# Nanobody mutations against an Actinomycetes SH3 domain-containing protein

Target sequence: MKALWKKSAAAITLGAALSAAAAAAPAQAAVPKLSSTIKLCSSFPHNGYGGAVSYSDRASKCAQVYTDTTLNVRTGPGSGYSYAGYTLRAGQVYEFDCWTYGESVDGDNIWLKVYTAGGSRWVTDRYVYTGPNVTSIIGRC

Starting nanobody, numbered sequentially along the chain: QVQLVESGGALVQPGGSLRLSCAASGFTVSLVIMRWYRQAPGKEREWVAGMTPGEGETSYEDSVKGRFTISRDDARNTVYLQMNSLKPEDTAVYYCNVRLDGEYWGQGTQVTVSS

Predicted starting complex, target first:
Amino acid sequence: MKALWKKSAAAITLGAALSAAAAAAPAQAAVPKLSSTIKLCSSFPHNGYGGAVSYSDRASKCAQVYTDTTLNVRTGPGSGYSYAGYTLRAGQVYEFDCWTYGESVDGDNIWLKVYTAGGSRWVTDRYVYTGPNVTSIIGRC
Amino acid sequence: QVQLVESGGALVQPGGSLRLSCAASGFTVSLVIMRWYRQAPGKEREWVAGMTPGEGETSYEDSVKGRFTISRDDARNTVYLQMNSLKPEDTAVYYCNVRLDGEYWGQGTQVTVSS
């Protein structure tokens, strides 16, 4: 959280700790949408995660998680599978290895195997900017 | 040449601690996802912990959360697994792992937790 406040020379008081007003800051500012589709990881700006822009695997495909959604990671392709203990961050770019059919989420039954710091795990396609051609751009598991 | 070398495995009593090391060469550990896995006799290799590039966000398998800590020394190009409150079920060969142009594994280091 960023606190937005203006420092003023008139606000200096001897011997008192000044509390900055806790203002809602967009420290987390609107996360920009980078792409509507899954594509080569090397075509994304480096954002410190996902491996694509820092590495030699030039065939890897990456996509951005929706900018307003934290995405639960599952041990299989459906919400009936256990939660894997972590989430994908809103607006972050991740590497996706393959797709499969699973539980339909809001009309989308595609599930993606994601490469993360966690074990091999799954997320619904519904909240990833993969575009209409994901099943032809990455292979089926 | 990519190489991962694990060390620090030992025989310890339940409740004990160990620190495993993974010395890496041929790539920079702070620029990639680094992971620890383990394999108990007769079982599939399972994920234990992982660490993201850069600032190094960490993730842990549920059974080790709060007991194990993954960390990194960028100057030594080395990843660690601090294992506390060890239990007999932690007995396994521990491997570090990286994905680059393929999957790379070390030879592993044996951890045995027994009286």

All structures and binding effects here are computed, not measured.

## Step 1: Tyr35

In this model, tyrosine in place of the binder's Arg35 appears to weaken binding greatly. This CDR1 arginine lies against target Tyr115 and hydrogen-bonds to the backbone of Thr116 and Gly118. Tyrosine yields no reliable pose, perhaps because its rigid ring fits this loop poorly.

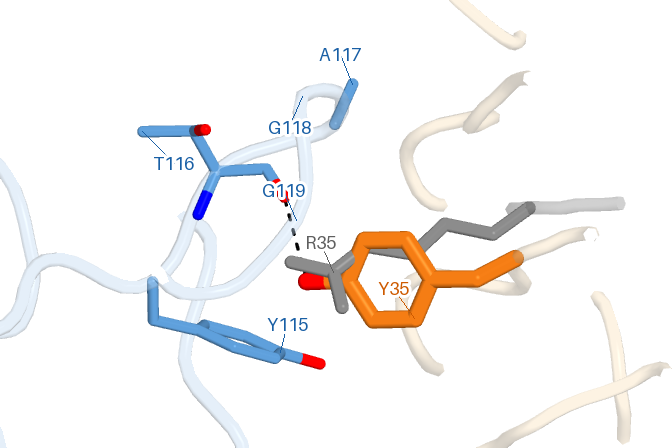
Tyrosine in place of Arg35 near target Tyr115 to Gly119, with the old side chain gray, the new orange and the target blue. The close-ups each come from a single predicted structure, whose polar contacts are dashed; some don't hold up in repeat predictions, and the text doesn't count them.

## Step 2: Lys35 and Gly100

Our model estimates that lysine in place of Arg35, with glycine in place of Leu100 in CDR3, boosts binding greatly. Lysine keeps the backbone hydrogen bonds and trades target Tyr115 for Ala117, while glycine gives up packing against target Tyr55. The binder shifts, bringing its Ser59 onto Ala117 and breaking its Glu57 salt bridge to target Arg89. Both mutations carry forward, their contributions unseparated.

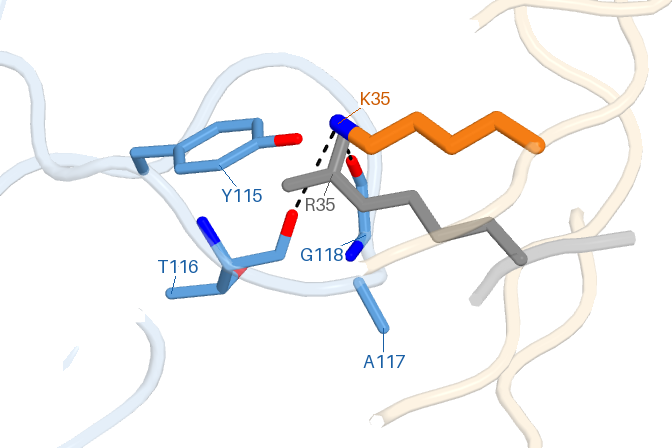
Lysine in place of Arg35, beside target Tyr115 to Gly118.

## Step 3: Met59

With methionine in place of Ser59 in CDR2, the binder is predicted to bind more strongly than the running best. Serine meets only target Ala117. The longer methionine also covers Tyr86 and Gly118, probably burying more surface, and is kept.

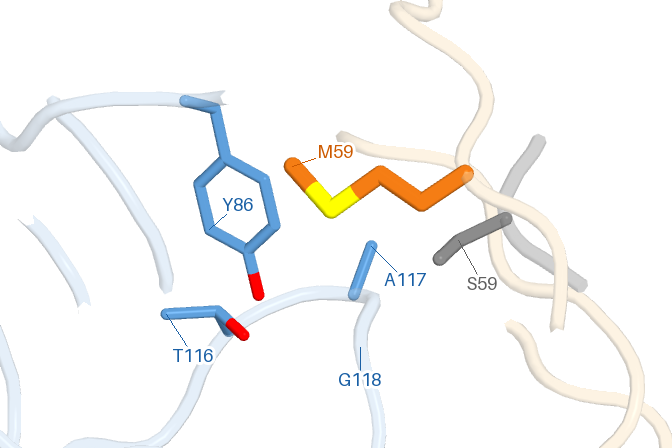
Methionine in place of Ser59, near target Tyr86, Ala117 and Gly118.

## Step 4: Pro57, Asp59 and Ser101

Proline in place of Glu57, aspartate in place of Met59 and serine in place of Asp101 together give better predicted binding. Proline rests against target Tyr86, where glutamate had no stable partner. Aspartate retains methionine's contacts and adds a hydrogen bond to Tyr86 and a salt bridge to target Arg121. Position 101 stays peripheral.

The binder's Lys35, Trp47 and Thr52 gain target Tyr115, Arg121 and Ala117, respectively, while its Ile33 leaves Ala117 and its Arg99 leaves Ser54. The charge pairing plausibly helps, but is not tested alone. All three mutations carry forward.

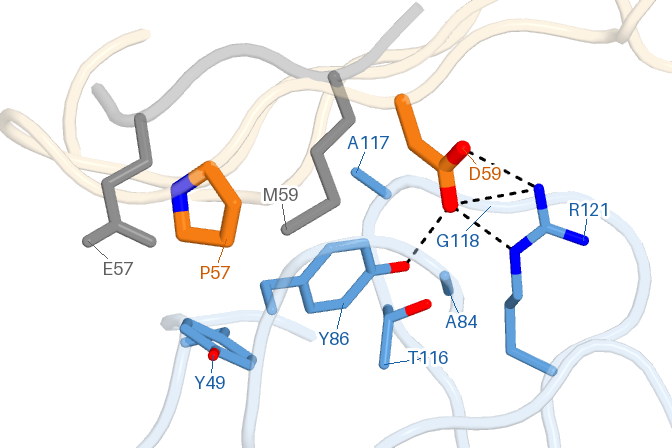
Aspartate in place of Met59 and proline in place of Glu57, near target Tyr86, Ala117 and Arg121.

## Step 5: Ile58

Modelled binding with isoleucine in place of Thr58 is about level with the running best. This CDR2 threonine only grazes target Tyr86 and Ala117, and isoleucine makes no lasting contact, so little seems at stake. Threonine stays.

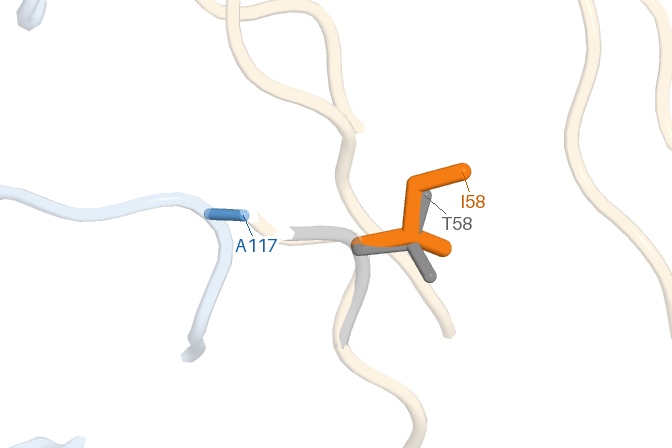
Isoleucine in place of Thr58, with target Ala117.

## Step 6: Thr50

With threonine in place of Gly50 in CDR2, the binder is predicted to hold the target far less firmly. Glycine just brushes target Ala117, and threonine gives no dependable pose. A branched side chain may crowd the target loop, and glycine stays.

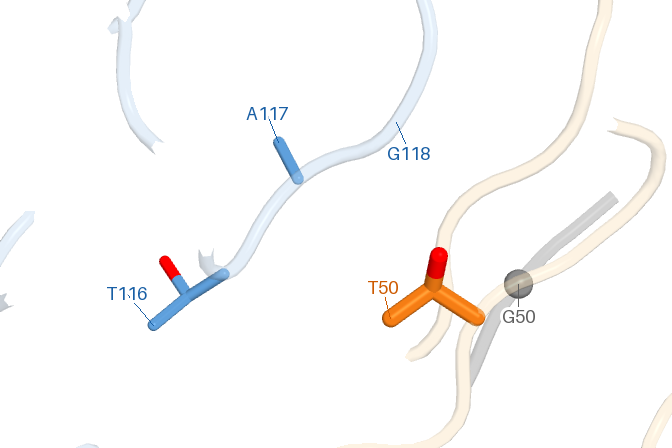
Threonine in place of Gly50, near target Thr116 to Gly118.

## Step 7: Ser27

In this model, serine in place of Phe27 leaves binding essentially unchanged. Neither residue engages the target consistently from this CDR1 position, which probably explains the tolerance. Phenylalanine stays.

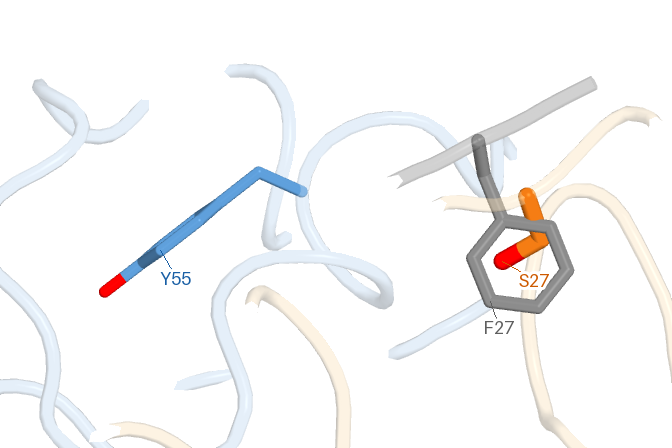
Serine in place of Phe27, with target Tyr55.

## Step 8: Lys100

Our model estimates that lysine in place of Gly100 makes no real difference to binding. Glycine skims target Tyr55 and Ser56, whereas lysine forms backbone-to-backbone hydrogen bonds with them. These do not use its charged side chain and bring no evident gain, so glycine stays.

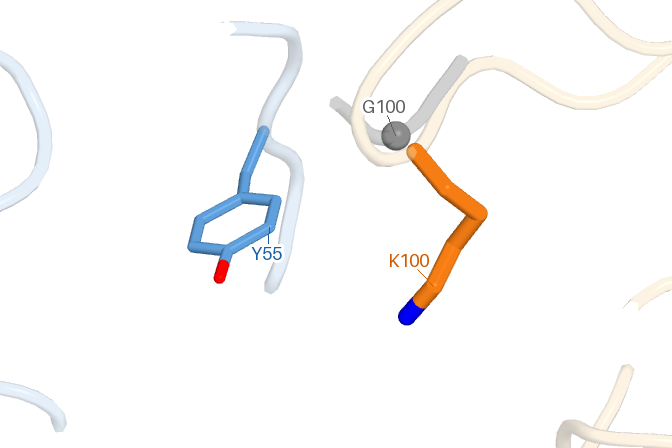
Lysine in place of Gly100, near target Tyr55.

## Step 9: His35 and Tyr100

With histidine in place of Lys35 and tyrosine in place of Gly100, the binder is expected to bind about as strongly as the running best. Histidine keeps the packing against target Tyr115 and Ala117 and the Thr116 hydrogen bond, but bonds to the backbone of Ala117 instead of Gly118. The binder's Gly50 gains a backbone bond to Ala117, and Tyr100 finds no regular partner. Histidine apparently can fill lysine's role, though neither mutation is kept.

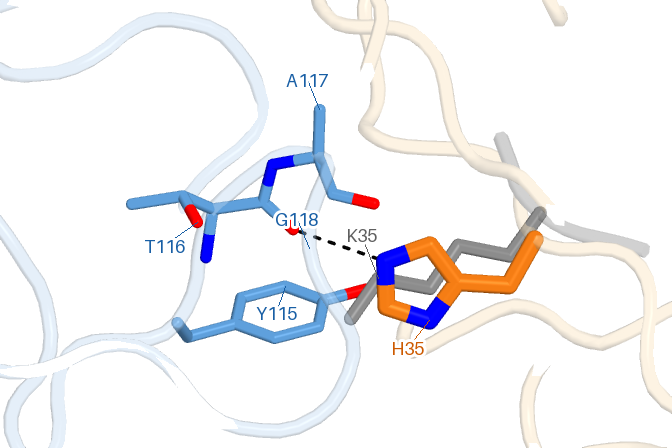
Histidine in place of Lys35, beside target Tyr115 to Gly118.

## Step 10: Thr35, Ile52 and Glu59

Threonine in place of Lys35, isoleucine in place of Thr52 and glutamate in place of Asp59 give far worse predicted binding. Thr35 loses the backbone hydrogen bonds and hardly reaches target Ala117. Ile52 still sits against Ala117, and Glu59 preserves the bonds to target Tyr86 and Arg121, although the binder's Trp47 loses Arg121. The short side chain at 35 is a likely but unproven cause. The set is dropped.

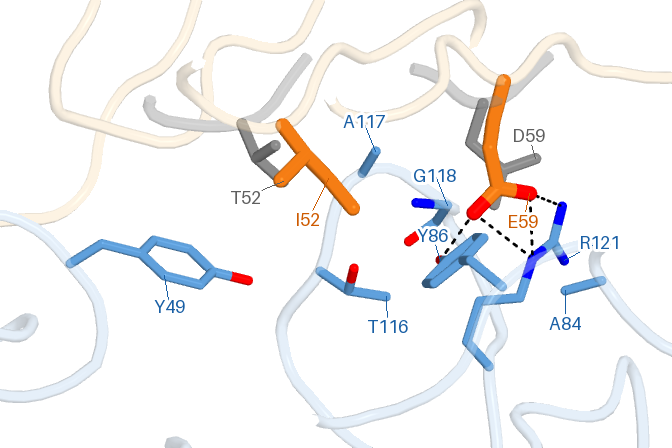
Glutamate in place of Asp59 and isoleucine in place of Thr52, near target Tyr86, Ala117 and Arg121.

## Step 11: Ser52 and Leu100

Computed binding with serine in place of Thr52 and leucine in place of Gly100 is roughly level with the running best. Serine loosens the CDR2 contact with target Ala117, while leucine restores packing against target Tyr55. The effects may be small or may cancel, and neither mutation is kept.

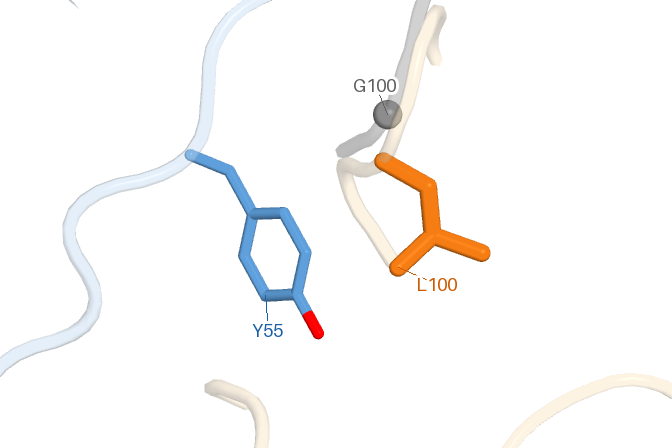
Leucine in place of Gly100, near target Tyr55.

## Step 12: Val58

With valine in place of Thr58, the binder is expected to hold the target about as firmly. The similarly shaped residues both lie at the fringe of target Tyr86 and Ala117, suggesting that the hydroxyl matters little. Threonine stays.

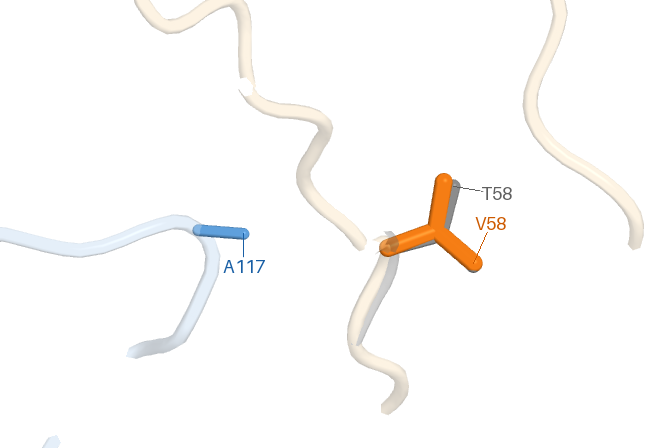
Valine in place of Thr58 near target Ala117, with the old binder laid onto the new pose.

## Step 13: Phe32 and Glu59

In this model, phenylalanine in place of Val32, with glutamate in place of Asp59, weakens binding. In CDR1, valine's contact with target Tyr55 gives way to phenylalanine's with Ser54. Glutamate keeps aspartate's partners and adds hydrogen bonds to target Thr116 and Gly118, but the binder's Lys35 loses Tyr115 and its Trp47 loses Arg121. Either larger residue could be disturbing the fit, and both are dropped.

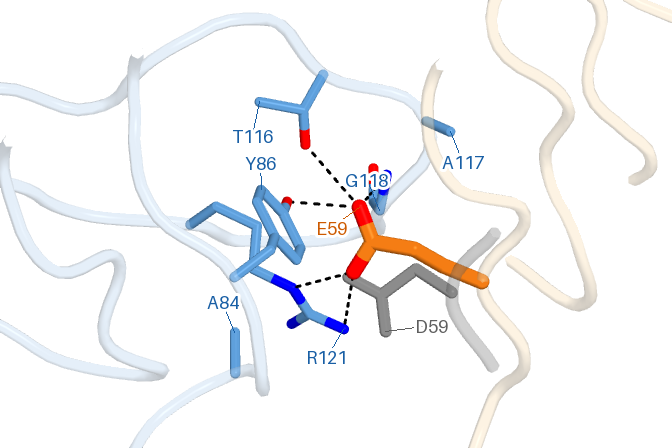
Glutamate in place of Asp59, near target Tyr86, Thr116, Gly118 and Arg121.

## Step 14: Ile31, Leu59 and Lys99

Our model estimates that isoleucine in place of Leu31, leucine in place of Asp59 and lysine in place of Arg99 diminish binding sharply. Position 31 remains off the interface, and Lys99 keeps the CDR3 salt bridges to target Glu95 and Asp97. Leucine packs like aspartate but cannot bond to target Tyr86 or Arg121, a plausible source of the loss. The contacts that the binder's Lys35, Trp47 and Thr52 gained in step 4 also disappear. Nothing carries forward.

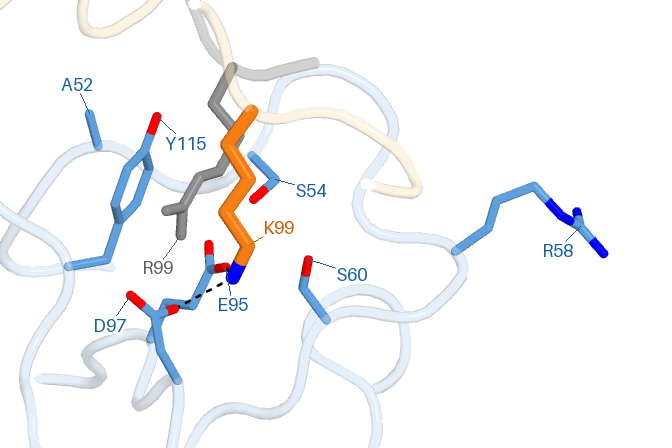
Lysine in place of Arg99, near target Glu95, Asp97 and Tyr115.

## Step 15: Gln31, Asn35 and Glu59

With glutamine in place of Leu31, asparagine in place of Lys35 and glutamate in place of Asp59, the binder is predicted to bind far less strongly than the running best. No trustworthy pose emerges, so contacts cannot explain the result. Asparagine may be too short to reach the target backbone as lysine does. All three are dropped.

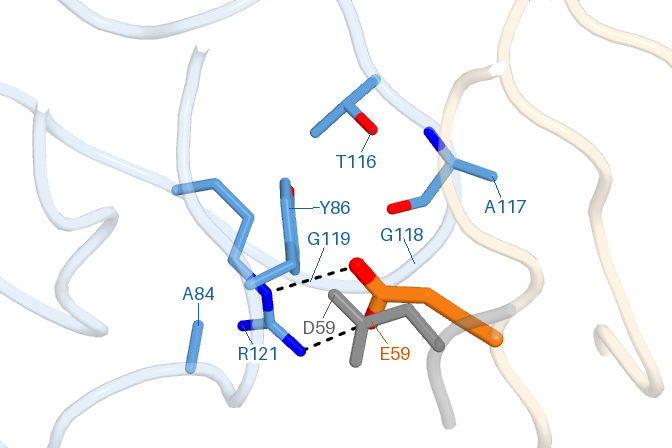
Glutamate in place of Asp59, near target Tyr86, Ala117 and Arg121.

## Step 16: Ala50

Alanine in place of Gly50 gives worse predicted binding. Alanine presses against target Ala117, but the binder's Lys35 and Trp47 lose their packing there, and Trp47 also loses its hydrogen bond to that backbone. Even a methyl group seems to displace the loop, consistent with threonine's larger penalty. Glycine stays.

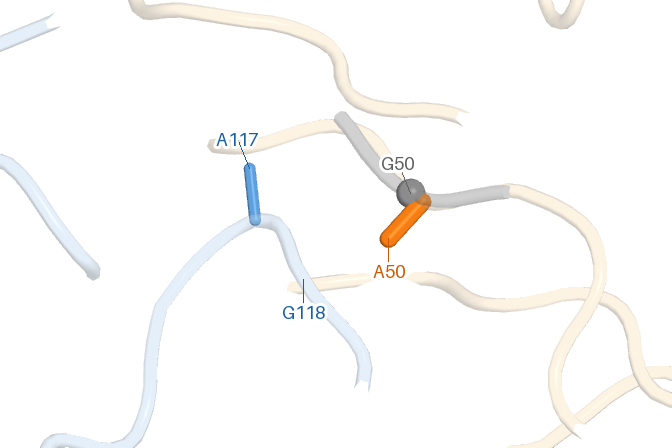
Alanine in place of Gly50, beside target Ala117 and Gly118.

## Step 17: Lys58, Ser59 and Asp101

Modelled binding with lysine in place of Thr58, serine in place of Asp59 and aspartate in place of Ser101 is far lower than for the running best. Positions 58 and 101 remain marginal. Serine retains only target Ala117, giving up Tyr86, Gly118 and Arg121, and the step 4 gains at binder positions 35, 47 and 52 vanish again. This suggests that Asp59 matters, without isolating it. The set is dropped.

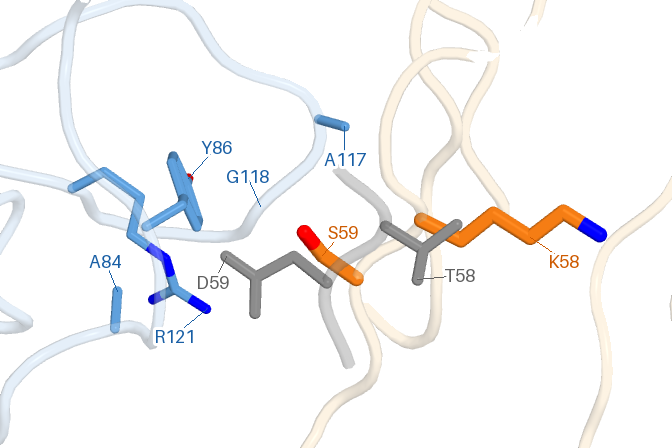
Serine in place of Asp59 and lysine in place of Thr58, near target Tyr86, Ala117 and Arg121.

## The final design

The overall best comes from step 4 and carries Lys35, Pro57, Asp59, Gly100 and Ser101. It is predicted to bind far better than the start, with a confidently modelled interface.

Final sequence: QVQLVESGGALVQPGGSLRLSCAASGFTVSLVIMKWYRQAPGKEREWVAGMTPGEGPTDYEDSVKGRFTISRDDARNTVYLQMNSLKPEDTAVYYCNVRGSGEYWGQGTQVTVSS

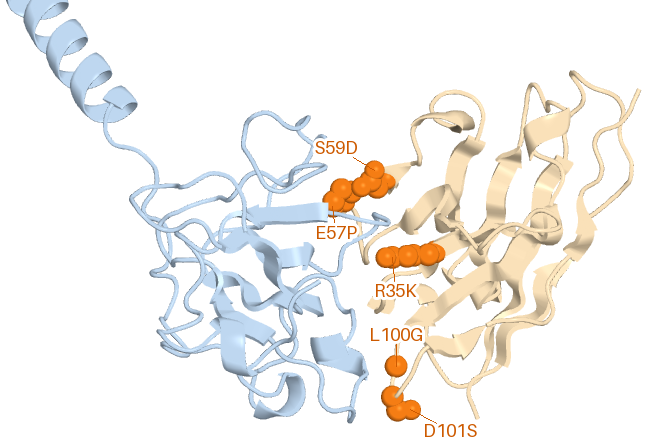
The final complex, with the target pale blue, the binder pale orange and the side chains that differ from the start as orange spheres.

## What this target wants

The predictions favor a close fit around the target's Tyr115 to Gly119 loop. Binder position 35 needs a hydrogen-bond donor that reaches the loop backbone, such as lysine or histidine. Ile33, framework Trp47 and Thr52 pack around the loop, and Gly50 appears to leave room for Ala117.

Beside the loop, the predictions favor Asp59 bonding to target Tyr86 and Arg121, with the binder's Pro57 against Tyr86. The binder's Arg99 supplies positive charge for target Glu95 and Asp97, and its Val32 covers Tyr55. Binder positions 27, 58 and 100 appear tolerant.

The predictions argue against tyrosine at 35 and against adding a side chain at 50. Short residues at 35 and replacements for Asp59, even glutamate, also fare poorly, though only ever in combination with other mutations.